The target is galactokinase from Klebsiella pneumoniae.

Target sequence: SMPFCLEVLFINSNFKFSFVGSEYNTRREQCETGARFFQQPALRDVTLEQFNAVAHELDPVVAKRVRHVLTENARTVEAASALEKGDLKRMGELMAESHASMRDDFEITVPQIDTLVEIVKAAIGDKGGVRMTGGGFGGCVVALIPEDLVDTVQQAVANEYEAKTGIKETFYVCKPSQGAGQC

Starting minibinder: DQVDELIKFFEEKFEEMKEFYKKNNIDFNEEELDKMLDETKELVKRGEYLGLVRIVMKYFIFF

Backbone model:
């Protein structure tokens, strides 16, 4: 069978994403509260097993922040392996889980970003992955999809994002250099 | 062209990240971020975009 040709898309929502310092400090304090509950210097020293055993004893908001950090650390490790293996289905699952965790447990997304992710997800189904980029790239979405879905995604975003948000996106298709025998 | 546009995009995003950290008195390793930007630009120039997925998924320490 033919291997997939994978493409990376970056989509700038062009929304003025403003994650203020006070929100950063609140999340940091909540994570520090979680680490102290487990008598550890940082959450990276807490296992999911330790957390799951006593999650119900934590403040509910702190528990959500801790769950996000612990599961996202695990997802990042597994994503590196999935990328090395070319496992697009698993990558897509990990990216979707990560976005949901950022939206629901860490609560760091905004409606415009969630809308953009939803548009892309609807276009790709289970054939790729999409999520908000990390906090330092606020306002952007990254997608990993088969080459043959790029035009479909680009058209879906162009048709729907501005119509729903009033903001025109910037779309970057990252095609591999010619001559490498790729796909 | 696409390479130039992507390099400009990443340069702007890394600068925004540094400005956020400085504005909010958040400690960060500026030299490490500069090195990551250099690596990002090399990946773009070589067309090795899967490496960029890992980079953009792990920035910004909230924890």
């Amino acid at each position: 069978s033919m291997p997939f040709c994978l493409e990376v898309l970056f989509i700038n929502s062009n929304f003025k994403f403003s994650f203020v310092g006070s929100e950063y400090n609140t999340r940091r304090e909540q994570c520090e509260t979680g680490a102290r509950f487990f008598q550890q210097p940082a959450l990276r020293d807490v296992t999911l097993e330790q957390f799951n055993a006593v999650a119900h004893e934590l403040d509910p908001v702190v528990a959500k922040r801790v769950r996000h950090v612990l599961t996202e650390n695990a997802r990042t490790v597994e994503a590196a392996s999935a990328l090395e293996k070319g496992d697009l289905k698993r990558m897509g699952e990990l990216m979707a889980e990560s976005h949901a965790s950022m939206r629901d447990d860490f609560e760091i997304t905004v409606p415009q970003i969630d809308t953009l992710v939803e548009i892309v997800k609807a276009a790709i189904g289970d054939k790729g992955g999409v999520r908000m980029t990390g906090g330092g790239f606020g306002g952007c979405v990254v997608a990993l999809i088969p080459e043959d879905l790029v035009d479909t995604v680009q058209q879906a975003v162009a048709n729907e994002y501005e119509a729903k948000t009033g903001i025109k996106e910037t779309f970057y298709v990252c095609k591999p250099s010619q001559g490498a025998g790729q796909c | 062209d696409q390479v130039d546009e992507l390099i400009k995009f990443f340069e702007e995003k890394f600068e925004e990240m540094k400005e956020f950290y400085k504005k909010n008195n958040i400690d960060f390793n500026e030299e490490e971020l500069d090195k990551m930007l250099d690596e990002t630009k090399e990946l773009v120039k070589r067309g090795e975009y899967l490496g960029l997925v890992r980079i953009v998924m792990k920035y910004f320490i909230f924890f």

All structures and binding changes here are computed predictions, not laboratory measurements.

Problem: In the binder, Glu5 grazes target Tyr172, Lys13 hydrogen-bonds to the target's Gly138 backbone and touches Cys140, and Leu52 meets target Phe10. What does E5W/K13L/L52W do?

Solution: Predicted affinity decreases sharply, and no reliable pose emerges. Leucine cannot make lysine's side-chain hydrogen bond, and the tryptophans may be too bulky.

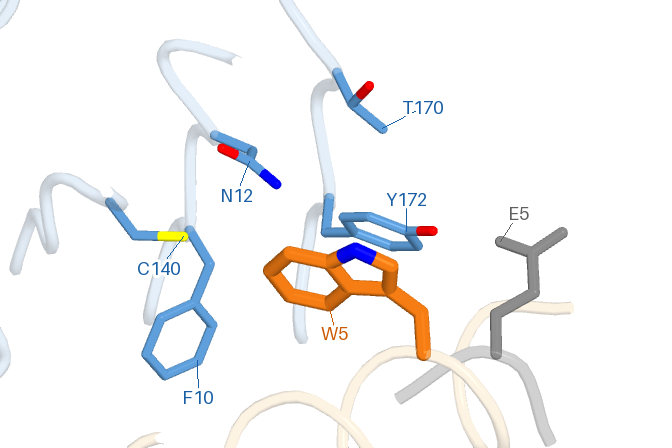
E5W near target Phe10 and Tyr172, with the old side chain gray, the new one orange and target residues blue. Only one of the repeated predictions is pictured each time, with dashes for its possible hydrogen bonds; the text counts only contacts that most of the models share.

Problem: Binder Leu52 touches target Phe10, Arg54 touches target Leu83, and Phe60 skims target Gly134 and Gly135. How does L52I/R54F/F60Y fare?

Solution: The calculation strongly disfavors it. Tyr60 hydrogen-bonds to both glycine backbones and Phe54 reaches target Thr76 and Ala80, but the binder shifts, losing contacts with target Phe10, Phe19 and Gly21. The local gains may cost the wider fit.

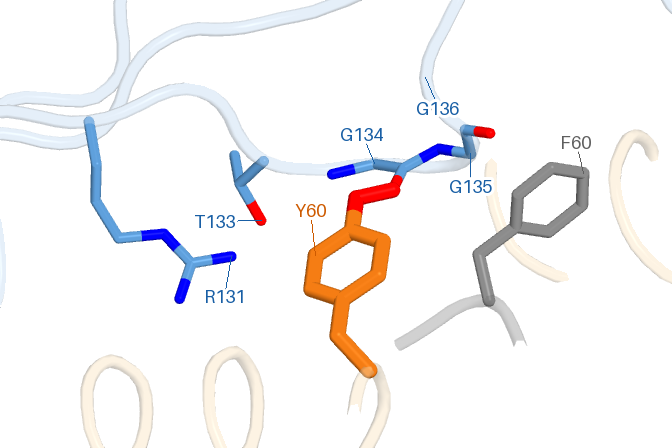
F60Y beside target Thr133, Gly134 and Gly135.

Problem: On the binder's third helix, Tyr49 lies against target Val8, Cys174, Lys175 and Pro176. Leu50 brushes target Val8, Leu83 and Leu144, and Leu52 meets target Phe10. Does Y49Q/L50Y/L52W help?

Solution: It is predicted to be very harmful, leaving the placement uncertain. Glutamine probably cannot replace the ring's broad contact, and the larger neighbors may crowd the interface.

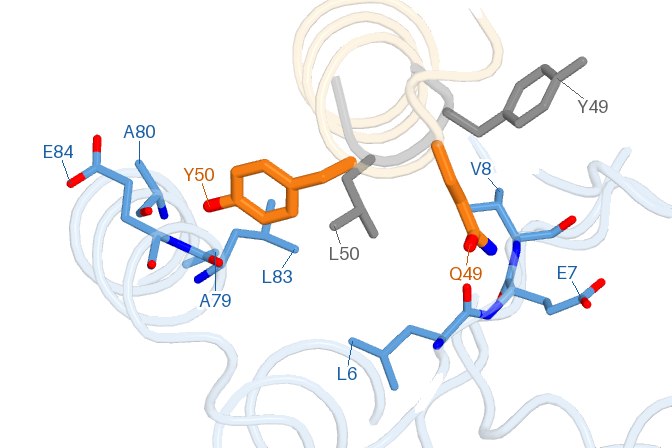
Y49Q/L50Y with target Leu6, Val8 and Leu83.

Problem: Binder Phe10 contacts the target's own Phe10, Phe14 has no steady partner, and Gly47 sits at the edge of target Pro176 and Ser177. What follows from F10I/F14D/G47V?

Solution: This is a far poorer predicted binder, with no dependable pose. Losing an aromatic contact, charging a hydrophobic helix position or stiffening a loop could each be responsible.

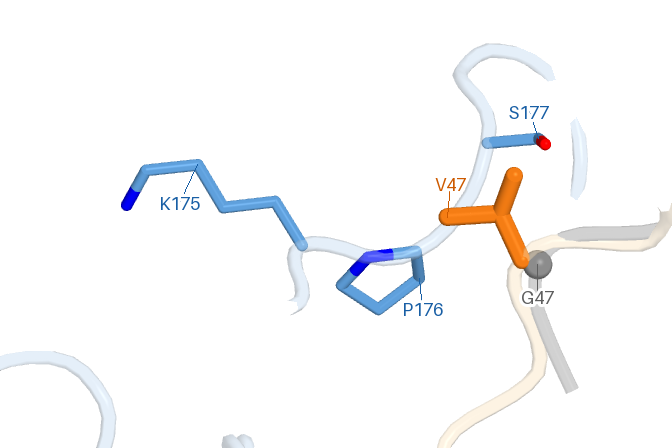
G47V near target Lys175, Pro176 and Ser177.

Problem: Binder Met17 makes no lasting target contact, Leu52 touches target Phe10, and Phe62 nestles among target Phe19, Tyr24, Phe106 and Gly135. What is expected of M17H/L52S/F62L?

Solution: The edits are predicted to destabilize the complex greatly, and the binder finds no clear position. Serine and leucine plausibly leave hydrophobic surfaces underfilled.

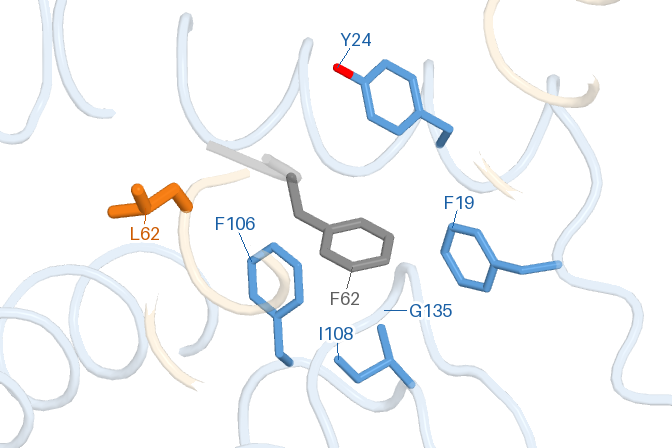
F62L among target Phe19, Tyr24 and Phe106.

Problem: Binder Gln2 hydrogen-bonds to the target's Val173 backbone. Val56 touches target Phe10, Thr133 and Val142 and shares a backbone hydrogen bond with Gly134, which Phe60 skims along with Gly135. How does Q2V/V56I/F60I compare?

Solution: Predicted affinity decreases. Val2 cannot keep the hydrogen bond, and Ile56 retains only target Phe10 and Thr133. Ile60 finds target Glu72, Met102 and Arg131, apparently without compensating.

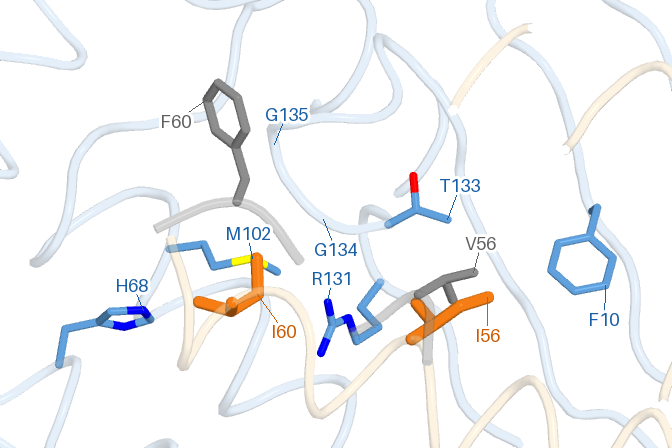
F60I/V56I with target Phe10, Met102, Arg131 and Thr133.

Problem: Binder Tyr49 covers target Val8 and Cys174 through Pro176, Val56 meets target Phe10, Thr133 and Val142, and Phe62 sits among the target's Phe19, Tyr24 and Phe106. What does Y49G/V56A/F62I do?

Solution: It is heavily disfavored by the calculation, and no trustworthy pose results. Shrinking all three side chains likely strips away too much nonpolar contact.

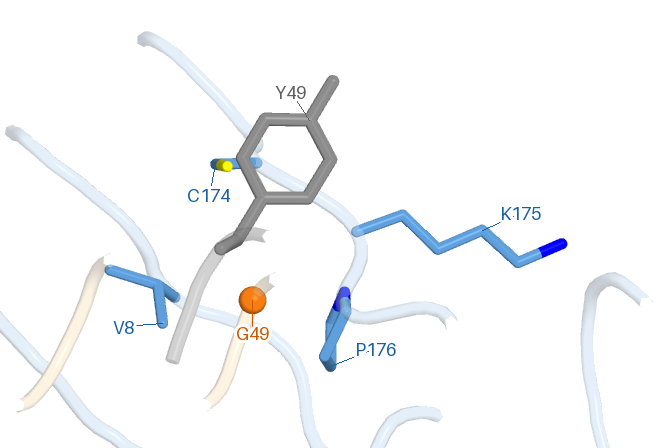
Y49G beside target Val8, Cys174 and Pro176.

Problem: Binder Phe9 touches target Phe10, Cys140 and Tyr172. Ile26 leans on target Tyr24, to which Ile61's backbone hydrogen-bonds. Is F9Y/I26V/I61L an improvement?

Solution: The variant is a much poorer predicted binder. The pose moves, Tyr9 keeps only target Cys140, and both Val26 and Leu61 lose target Tyr24. The added hydroxyl may suit this largely nonpolar patch badly, though it is not tested alone.

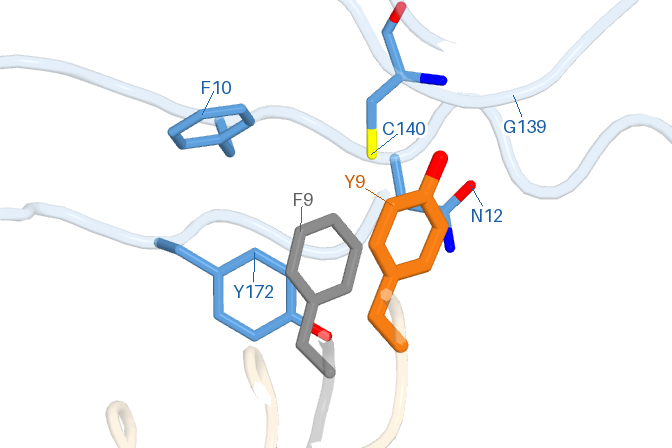
F9Y with target Phe10, Cys140 and Tyr172.

Problem: Binder Phe9 again starts against target Phe10, Cys140 and Tyr172, Val56 against target Phe10, Thr133 and Val142, and Ile61 with its backbone bonded to target Tyr24. What about F9M/V56I/I61R?

Solution: Predicted affinity increases greatly, making this the best design so far. Met9 keeps target Cys140 and Tyr172, while Ile56 keeps target Phe10 and Thr133. Arg61 lies against target Glu72 and hydrogen-bonds to Asn73. A positive side chain beside that acid is a plausible gain, but the edits share the credit.

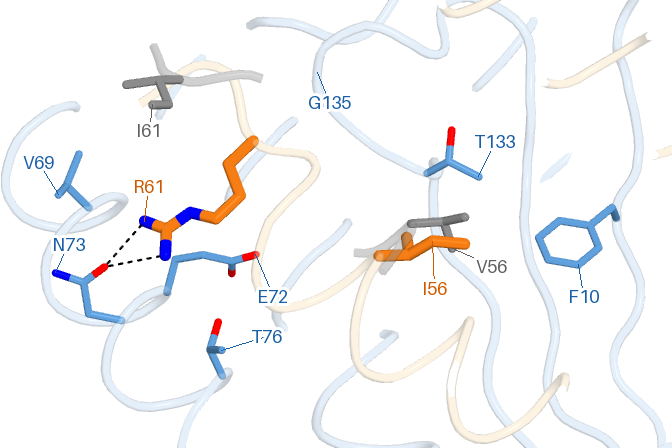
V56I/I61R with target Phe10, Glu72, Asn73 and Thr133.

Problem: Binder Glu48 has no steady partner, and Ile56 rests on target Phe10 and Thr133. How does E48M/I56N fare?

Solution: It is predicted to be harmful. Neither new residue holds a target contact, and binder Leu6 loses target Phe10. Polar asparagine is probably a poor match for the surface that isoleucine covers.

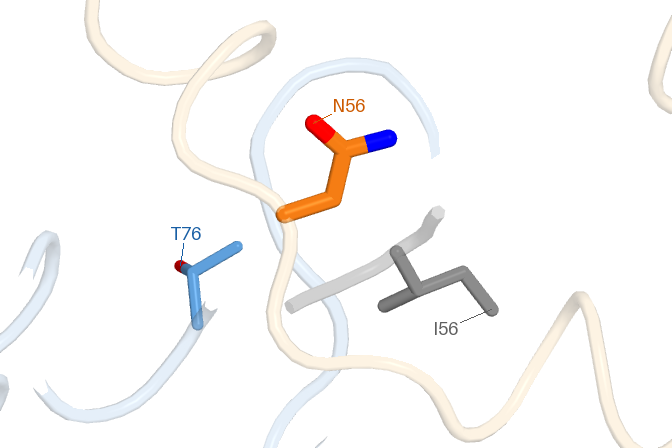
I56N with target Thr76.

Problem: Binder Tyr21 touches target Tyr24, Glu48 remains unpartnered, and Phe62 now meets target Tyr24, Ile108 and Gly135. What does Y21H/E48L/F62L do?

Solution: A large decrease in predicted affinity follows. His21 keeps target Tyr24 and Leu48 grazes target Ser177 and Gln178, but Leu62 loses steady contact altogether. The missing ring is the likeliest cause.

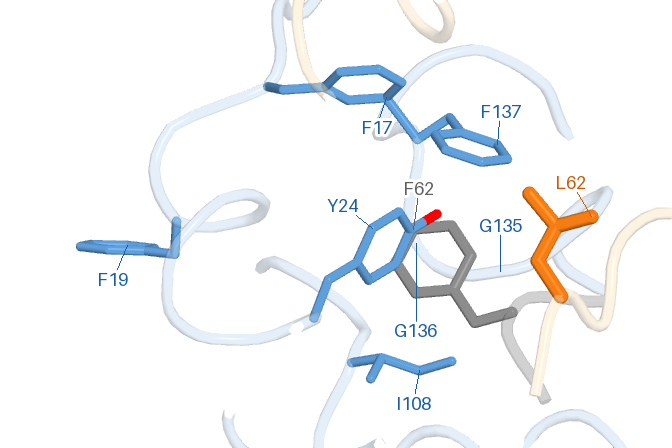
F62L near target Phe19, Tyr24 and Ile108.

Problem: Binder Arg54 only brushes target Ala80 and Leu83, while the terminal Phe63 contacts target Tyr24, Arg27, Arg28 and Phe106. Does R54L/F63V help?

Solution: The calculation favors it, and both edits are kept. Leu54 settles on target Ala79, Ala80 and Leu83, a nonpolar helix face that should suit it. Val63 retains target Tyr24 and Phe106, and its smaller size may be what lets binder Phe62 reach target Arg27 and Phe106.

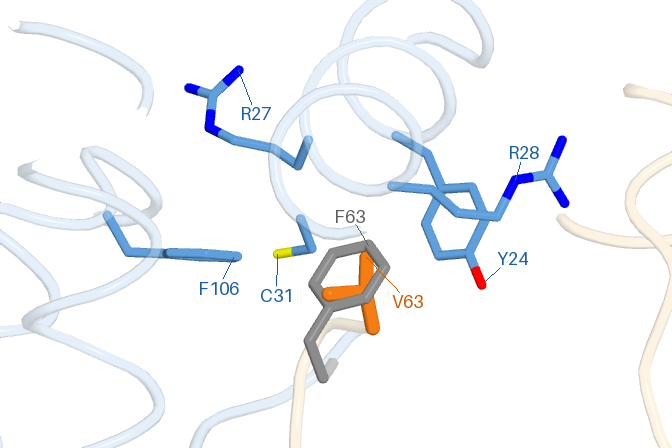
F63V with target Tyr24, Arg27, Arg28 and Phe106.

Problem: On the binder's first helix, Gln2 touches target Tyr172 and bonds to the Val173 backbone, Leu6 meets target Phe10 and Tyr172, and Asn24 touches target Gly21. What is expected of Q2N/L6M/N24D?

Solution: It is predicted to destabilize the complex severely. Asn2 keeps the hydrogen bond without Tyr172, Met6 adds target Cys174, and Asp24 bonds to the target's Gly21 backbone. Binder Phe20, Phe60 and Phe62 lose some contacts, but these mixed changes do not clearly explain so large a drop.

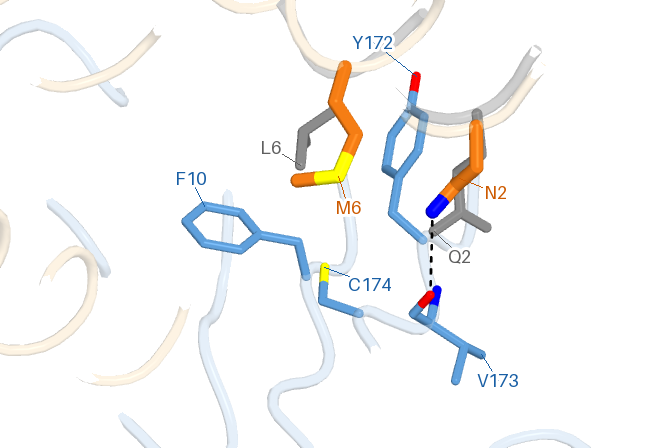
L6M/Q2N with target Phe10, Tyr172, Val173 and Cys174.

Problem: Binder Glu5 grazes target Tyr172, Met17 now grazes target Phe137, and Gly51 has no steady target contact. How does E5D/M17R/G51D compare?

Solution: This better predicted binder becomes the best design so far. Arg17 hydrogen-bonds to the target's Gly135 and Gly136 backbones and lies along Gly136 and Phe137. The aspartates gain no contacts, so arginine's fit to the exposed backbone of this glycine-rich loop is the likely, though not isolated, cause.

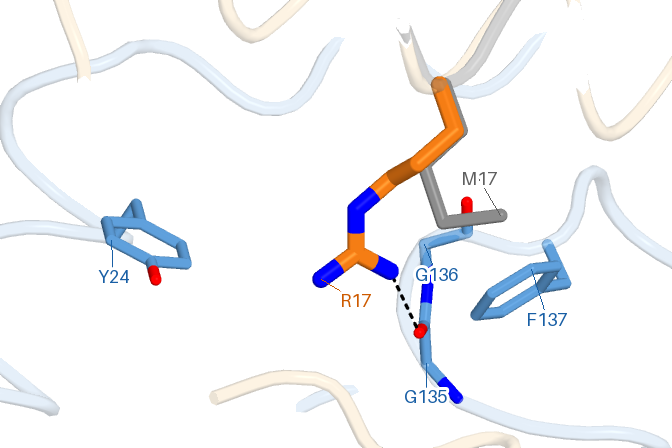
M17R with target Gly135, Gly136 and Phe137.

Problem: Binder Lys13 and Arg17 both touch target Phe137, with Lys13 bonding to the target's Gly138 backbone and Arg17 to Gly135 and Gly136. Glu48 is unpartnered. What does K13M/R17E/E48R do?

Solution: The edits are predicted to be very harmful. Met13 and Glu17 lose those hydrogen bonds and hardly touch the loop. Arg48 reaches target Gln178 and nearby backbone bonds form, but these evidently cannot replace the lost grip.

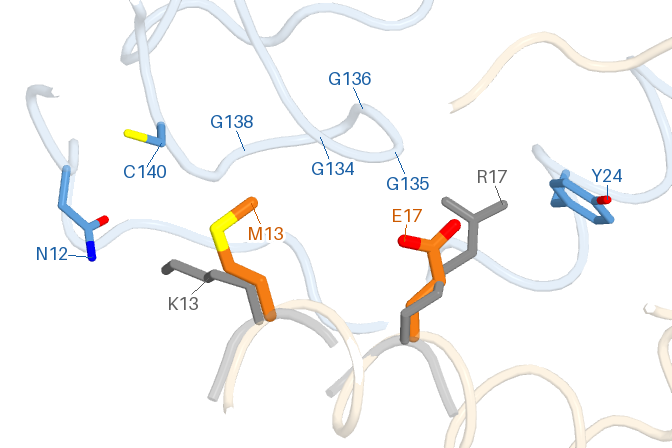
R17E/K13M with target Gly135, Gly136, Gly138 and Cys140.

Problem: Binder Arg17 bonds to target Gly135 and Gly136, Leu50 touches target Pro176, and Phe62 fills a pocket including target Phe19, Tyr24, Phe106 and Ile108. How does R17E/L50F/F62I fare?

Solution: Predicted affinity decreases. Phe50 spreads over a nonpolar patch including target Leu6, Val8, Leu83 and Leu144. However, Glu17 touches the glycines without bonding, and Ile62 reaches only target Tyr24, Arg28 and Phe106. These losses probably outweigh any gain at position 50.

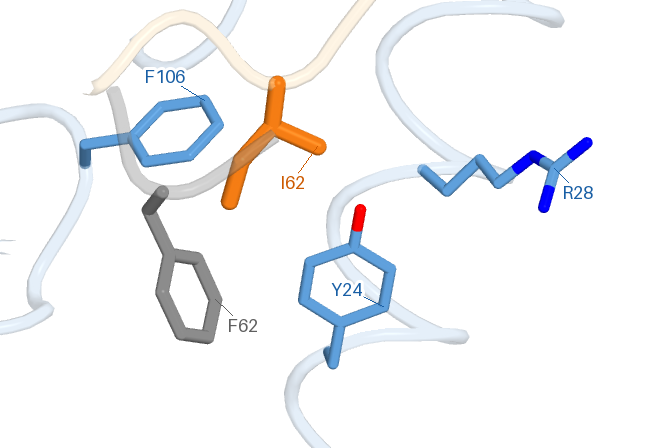
F62I with target Tyr24, Arg28 and Phe106.

The best design overall combines F9M/V56I/I61R, R54L/F63V and E5D/M17R/G51D, and is a far better predicted binder than the start, with a confidently modelled interface.

Final sequence: DQVDDLIKMFEEKFEERKEFYKKNNIDFNEEELDKMLDETKELVKRGEYLDLVLIIMKYFRFV

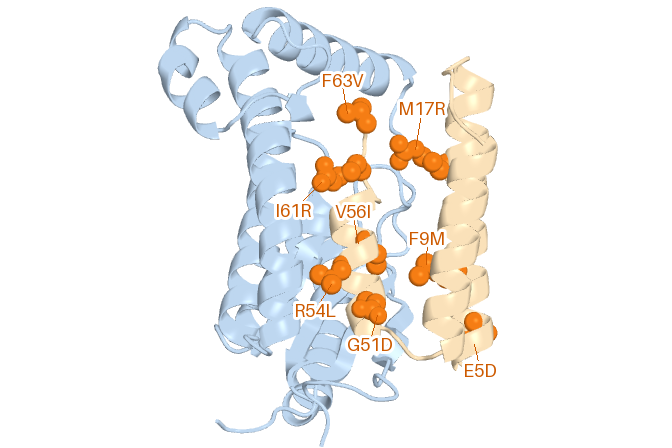
The final complex, with the target pale blue, the binder pale orange and side chains that differ from the start as orange spheres.

The predictions favor a binder that combines hydrophobic coverage with well-placed hydrogen-bond donors, although every step changes several residues, so individual preferences remain inferences. The target's strand surface around Val8, Phe10, Cys140 and Tyr172 takes nonpolar side chains from binder Leu6, Met9, Phe10, Leu52 and Ile56, with Tyr49 extending the cover to target Pro176. Binder Leu54 suits the target helix at Ala79, Ala80 and Leu83. The pocket around target Phe19, Tyr24 and Phe106 appears to want an aromatic ring at binder position 62, while valine suffices at 63.

Long, positive side chains are favored at binder positions 13 and 17, facing the backbone of the target's glycine-rich loop, and at 61, facing target Glu72 and Asn73. Binder Gln2 adds a hydrogen bond to target Val173.

The calculations argue against replacing Lys13 with a nonpolar residue, putting an acid at 17, shrinking Tyr49 or Phe62, placing tryptophan at 52, or making 52 or 56 polar. Extra contacts at one site are not favored when they come with a loss of these anchors.